Side-chain preferences of a nanobody against an archaeal DNA-binding domain

A cysteine on a helix, flanked by a tyrosine, an asparagine and a valine, was the most distinctive residue of the site. It belonged to the target, an archaeal protein annotated as containing a methylated-DNA-[protein]-cysteine S-methyltransferase DNA-binding domain. All structures and outcomes described here were computed, and none was measured in the laboratory.

The target sequence, possibly a single domain, was: MGKQKEARQNRLIREIYNFVCVNPGVGSAAIYGYLAADLKMRNQGLSARKIGFFIPRYCKKYIRIEKRSEGRMYFPIESLDNKIEDV

The starting nanobody was: QVQLAESGGGLVQPGGSLRLSCSASGGFSRIALVGWYRQAPGKQRELVASIFLRLSDRTNYADSVKGRFTISRDNVEKRVYLEMNNLKPEDTAVYYCNAKFGNTEYWGQGTQVTVSS

A model of the two together, with the target as the first chain:
Amino acid sequence: MGKQKEARQNRLIREIYNFVCVNPGVGSAAIYGYLAADLKMRNQGLSARKIGFFIPRYCKKYIRIEKRSEGRMYFPIESLDNKIEDV
Amino acid sequence: QVQLAESGGGLVQPGGSLRLSCSASGGFSRIALVGWYRQAPGKQRELVASIFLRLSDRTNYADSVKGRFTISRDNVEKRVYLEMNNLKPEDTAVYYCNAKFGNTEYWGQGTQVTVSS
Repeated sequence: MGKQKEARQNRLIREIYNFVCVNPGVGSAAIYGYLAADLKMRNQGLSARKIGFFIPRYCKKYIRIEKRSEGRMYFPIESLDNKIEDV
Repeated sequence: QVQLAESGGGLVQPGGSLRLSCSASGGFSRIALVGWYRQAPGKQRELVASIFLRLSDRTNYADSVKGRFTISRDNVEKRVYLEMNNLKPEDTAVYYCNAKFGNTEYWGQGTQVTVSS
């Protein structure tokens, strides 16, 4: 039970991080659009708002957050230098 | 700056196989996404396959190559490969390695793949 939830959470972290790595400075709406293009994820209750809550809670290790007048913008933390282990 | 070098192209008969290789000067430590693109004469350059190098080896493929091509990486040799099986004449193109992280993007010079009987 805990391992299955952790695996799904880790997969979501990876998908968000990978998208931000090649699309720096995007907001949660763009991230949601990317994730929703996967048919298996479109009906899982995700939304731009839920992604906005998820990133600061689970992705702070990998994603830097900049607050702007139109909302939050997300950037990869480059100091990791591919030392991120497989999860 | 990162320099990309492709190898493994050549002439092959239909149904044959080739393995393309991409290396990067200094390795891929500051790269998050590697893609193979191809361009046939008179056509636009198109993505063939891509692999994310951070947190996981998530891959993506063009529909025209699914089940025939496999992208992979080798952390020991510091290379990204494109294994091409069951090659068809329509796979004939110059194949390019592309590497991305953030606002940084690099292209190789390309390697010719020709599938002809």

Residues were numbered sequentially along each chain, without an antibody scheme. In the starting model, the nanobody's A32 and F101 lay against that cysteine, target C21, while its G102 formed a backbone hydrogen bond with it. CDR2 followed the same helix from target R14 to V22. Every round mutated the nanobody and was compared with the baseline, the best design up to that point.

In round 1, F52→S with G102→Y was predicted to be very harmful. F52, in CDR2, had covered target N18 and V22, and G102, in CDR3, had met the backbone of C21. The variant could not be placed reliably. Either removing the ring or adding bulk beside the backbone bond could have been responsible.

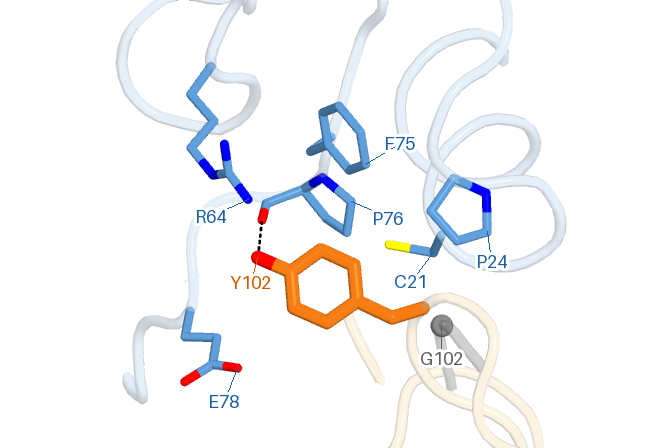
G102→Y near target C21, P24 and P76, with the old side chain in gray, the new one in orange and target residues in blue. These views use one predicted model apiece and draw its polar contacts as dashes; some don't hold up in repeat predictions, and the text doesn't count them.

Round 2 paired F52→L with R58→L, and the prediction was again severe harm. Leucine kept position 52 hydrophobic but lacked a flat aromatic face, and at CDR2 position 58 it could not continue the salt bridge to target E15. With no dependable model of the complex, the two effects remained inseparable.

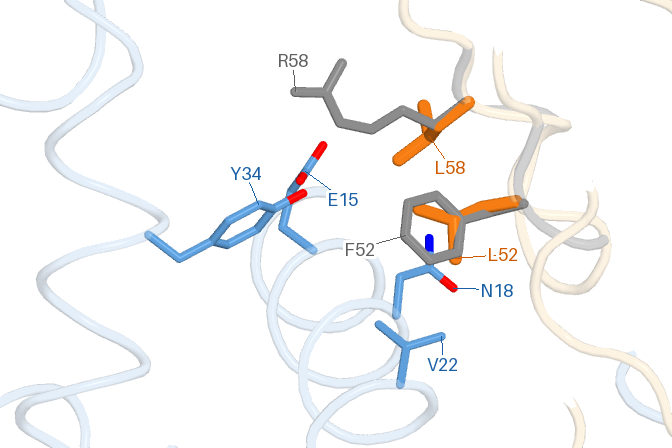
R58→L and F52→L laid onto the earlier design's pose, near target E15, N18, V22 and Y34.

R54→N and F101→E, in round 3, were together predicted to be highly harmful. R54, in CDR2, had rested on target Y17 and hydrogen-bonded to N82, while F101, in CDR3, had lain against C21, P76 and E78. No credible pose remained. Asparagine may have been too short, and glutamate may have been repelled by target E78.

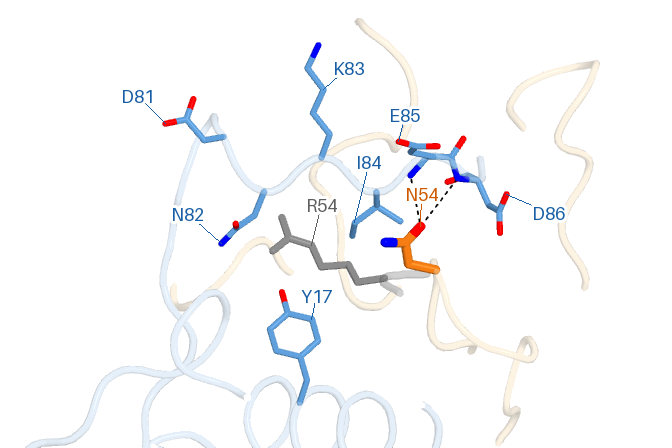
R54→N near target Y17 and N82.

Round 4 made F52→T alone, which was predicted to be harmful. The contacts with target N18 and V22 gave way to an uncertain placement. Because nothing else changed, this implicated position 52 directly, suggesting that a small, partly polar side chain could not replace the ring.

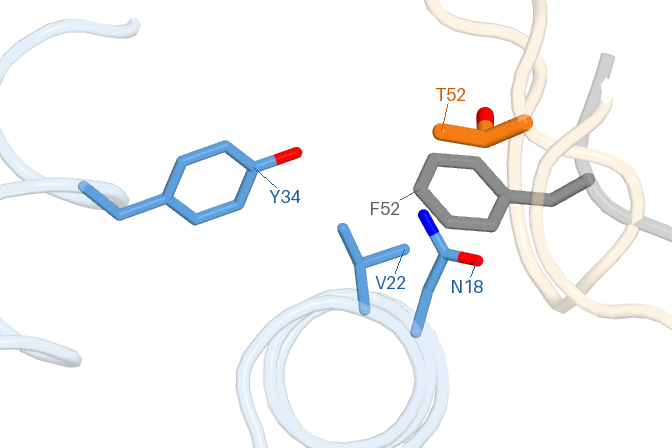
F52→T beside target N18, V22 and Y34.

For round 5, F52→Y with N103→P, the predicted effect was strongly harmful. Tyrosine added a hydroxyl to the ring over target N18 and V22, and proline constrained CDR3 where N103 had only grazed target P24. Either might explain the lack of a reliable pose.

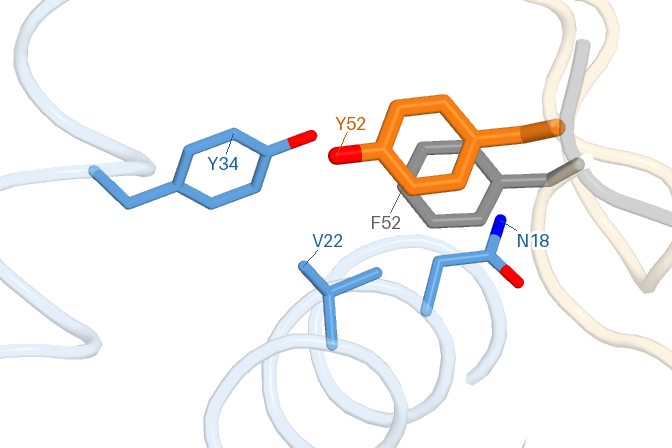
F52→Y beside target N18, V22 and Y34.

Round 6 combined F52→H and G102→K, a pair predicted to do great harm. It put a smaller, polar ring in the position facing target V22 and a long, charged side chain at the backbone link to C21. The complex again could not be modelled with confidence, and the starting design remained the baseline.

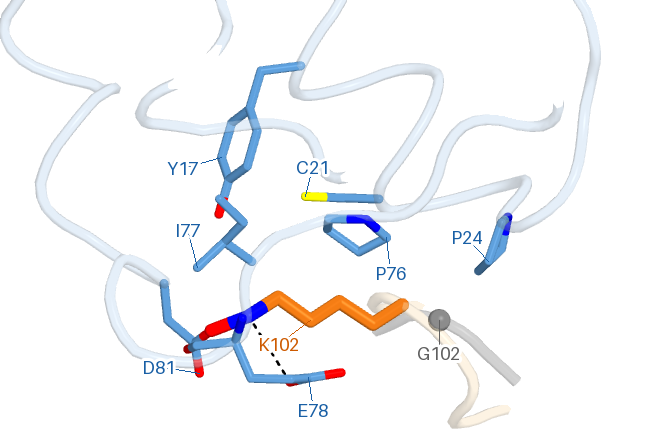
G102→K near target C21, P24, P76 and E78.

In round 7, N103→Y was predicted to be helpful. Where asparagine had brushed target P24, tyrosine settled against it. Aromatic faces associate well with proline rings, which plausibly explained the gain. The mutation entered the baseline.

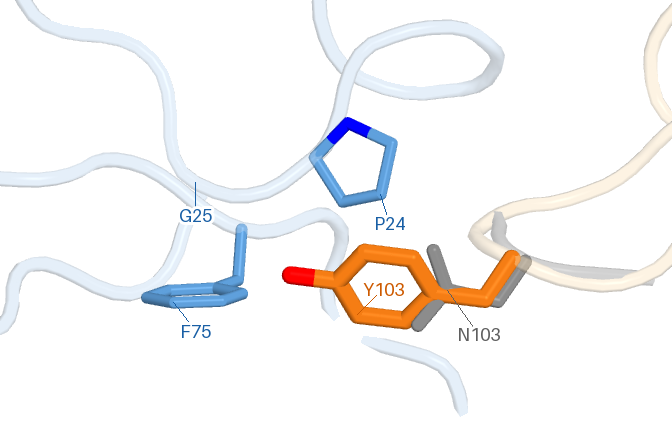
N103→Y near target P24, G25 and F75.

R58→T, in round 8, was also predicted to help and was carried forward. Arginine had made a salt bridge with target E15 and, in this baseline, a hydrogen bond to Y34, whereas threonine only skimmed R14 and N18. The lost contacts did not explain the improvement, although exposed salt bridges often contribute little once desolvation is paid for.

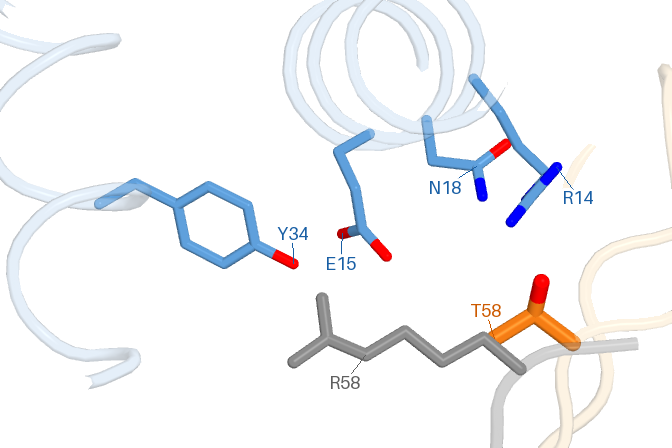
R58→T near target R14, E15, N18 and Y34.

Round 9 introduced G102→A and T104→R, predicted to be helpful in combination. Alanine preserved the backbone bond to target C21 and added contact with P24. Further along CDR3, threonine had no lasting partner, but arginine formed a salt bridge with target E78. Both mutations were kept, with their individual contributions unknown.

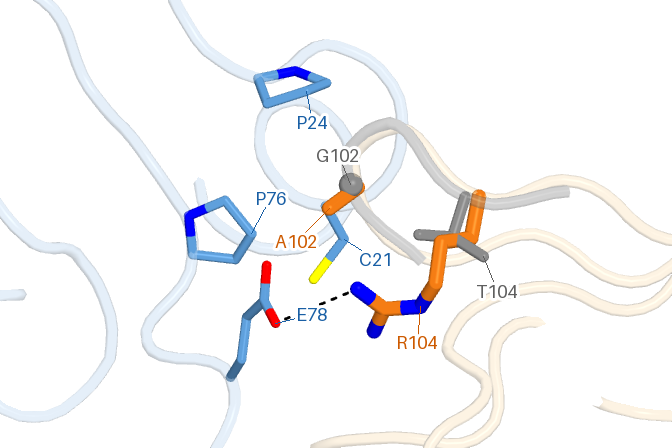
G102→A and T104→R near target C21, P24, P76 and E78.

The CDR2 mutations of round 10, S56→K and D57→K, were predicted to be harmless, with no appreciable gain. S56 had hydrogen-bonded to target R14. Lysine instead lay against that like-charged residue and made a backbone bond to V87, so gains and penalties may have cancelled. Position 57 had no consistent target contact before or after, and the baseline stood.

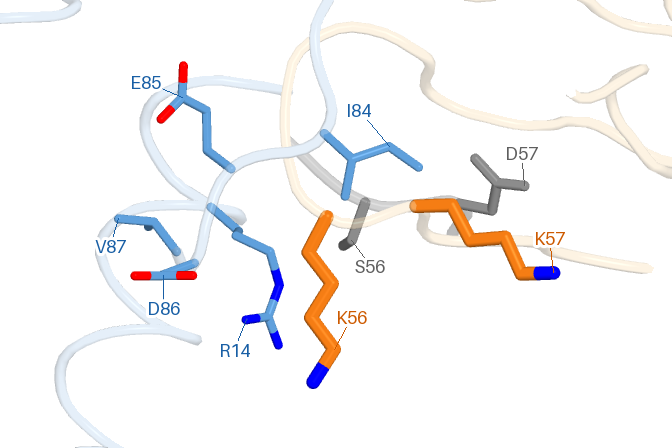
S56→K and D57→K near target R14 and V87.

In round 11, S29→T with L55→Y was predicted to be severely harmful. S29, in CDR1, had no regular partner, whereas L55, in CDR2, had nestled among target R14, Y17, Y62 and E85. The variant had no trustworthy pose. Crowding by tyrosine seemed the likelier cause, though it was not isolated.

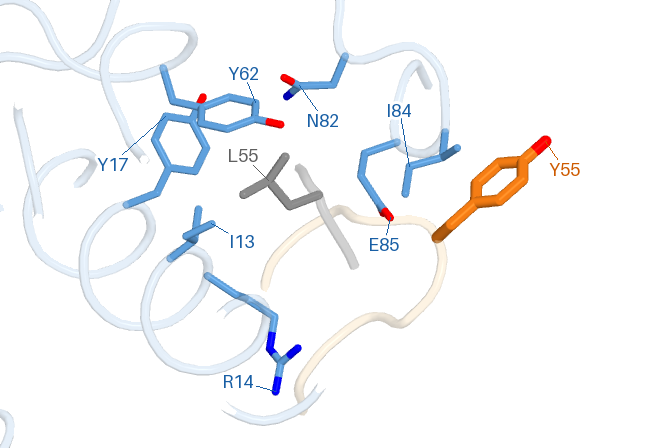
L55→Y laid onto the earlier design's pose, near target R14, Y17, Y62 and E85.

Y103→I followed in round 12 and was predicted to be very harmful. Isoleucine made only glancing contact with target P24, where tyrosine had sat firmly. Hydrophobicity alone was apparently insufficient, perhaps because a branched side chain could not match the reach and flatness of a ring.

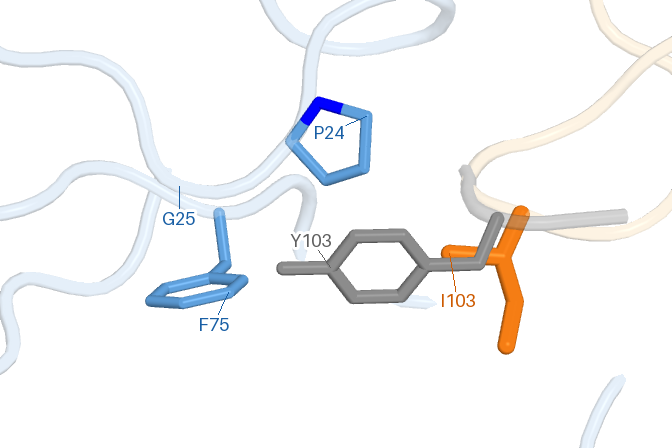
Y103→I near target P24, G25 and F75.

Round 13, S29→N, was predicted to be harmless and left the ranking essentially unchanged. Asparagine came lightly into contact with target S79, L80 and N82, which serine had not consistently reached. These peripheral contacts seemed to add little, and the mutation was not adopted.

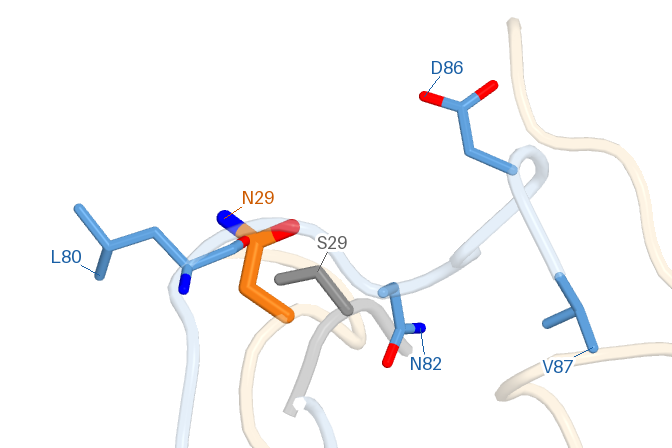
S29→N near target L80 and N82.

Severe harm was predicted for Y103→R in round 14. The tyrosine ring on target P24 was replaced by a flexible, charged side chain, and the placement became unreliable. Alongside the asparagine and isoleucine results, this suggested that length was no substitute for an aromatic face.

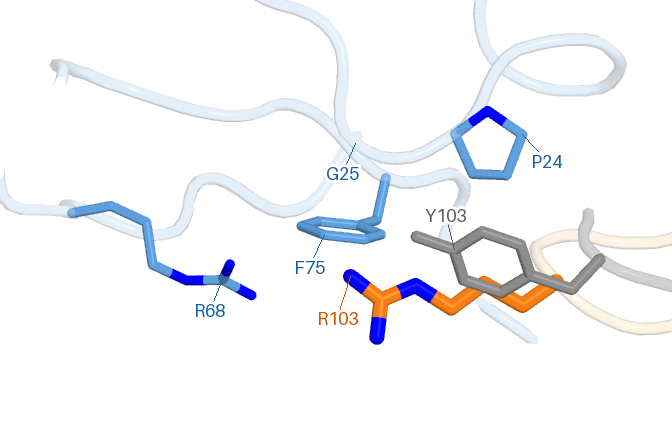
Y103→R near target P24, G25, R68 and F75.

Round 15 brought F52→W together with R54→I, which was predicted to be highly harmful. Tryptophan enlarged the ring that had covered target N18 and V22. Isoleucine could not supply the hydrogen bonds that R54 now made to target Y17 and the backbone of L80. No convincing pose emerged, and either mutation could have been the cause.

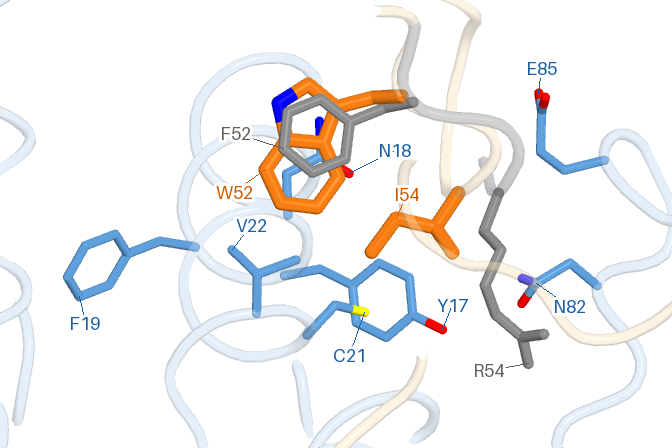
R54→I and F52→W laid onto the earlier design's pose, near target Y17, N18, V22 and N82.

In round 16, L33→F with S56→A was predicted to be helpful, and both joined the baseline. In CDR1, phenylalanine lay against target V22 as leucine had, possibly covering it better. Alanine gave up the hydrogen bond to target R14 and kept only a faint contact. That bond appeared dispensable, but neither mutation could be credited alone.

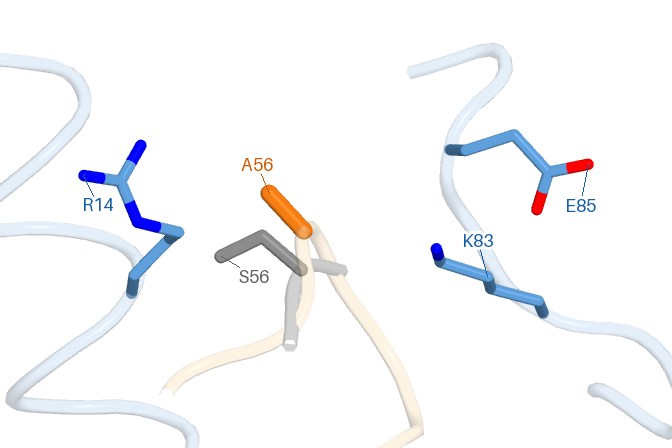
S56→A near target R14, K83 and E85.

L55→W, in round 17, was predicted to be harmful and was discarded. Tryptophan retained leucine's contacts with target R14, Y17 and Y62 and also reached I13 and I84. The added contacts did not explain the decline, but an overfilled site would be consistent with both this result and the earlier tyrosine variant.

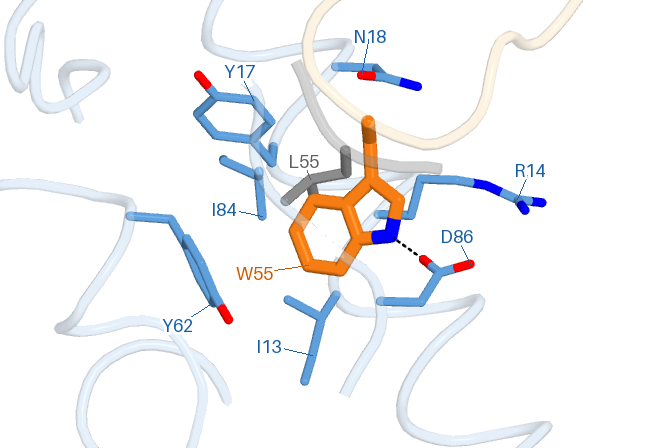
L55→W among target I13, R14, Y17, Y62 and I84.

The best design overall was therefore that of round 16, carrying L33→F, S56→A, R58→T, G102→A, N103→Y and T104→R. It was predicted to be far better than the start, and its interface was modelled with confidence.

Its sequence was: QVQLAESGGGLVQPGGSLRLSCSASGGFSRIAFVGWYRQAPGKQRELVASIFLRLADTTNYADSVKGRFTISRDNVEKRVYLEMNNLKPEDTAVYYCNAKFAYREYWGQGTQVTVSS

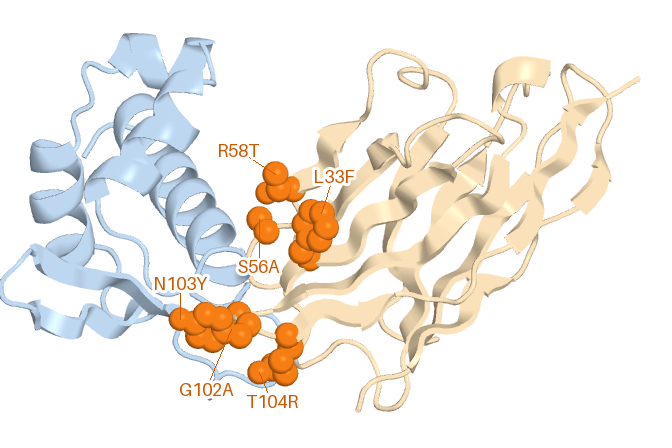
The final complex, with the target in pale blue, the nanobody in pale orange and side chains differing from the start as orange spheres.

Taken together, the predictions favored nonpolar cover around target C21 and V22, supplied by the nanobody's A32, F33, F52 and F101. Every variant that replaced F52 fared worse, although only threonine was tried alone. Towards target Y17, they favored keeping R54 for its reach and hydrogen bonds, though it and F101 were only changed in pairs, and a moderately sized leucine at 55. In CDR3, they favored a small residue at 102 bonded to the backbone of C21 and, most clearly, tyrosine at 103 against target P24. Arginine at 104, facing target E78, was part of a helpful pair.

The predictions argued against large aromatics at nanobody position 55, isoleucine or arginine at 103 and, less certainly, bulk at 102. Small side chains sufficed at 56 and 58. In these models, the target rewarded well-fitted nonpolar surfaces around its helix and the neighbouring proline more consistently than it rewarded polar bonds at the rim.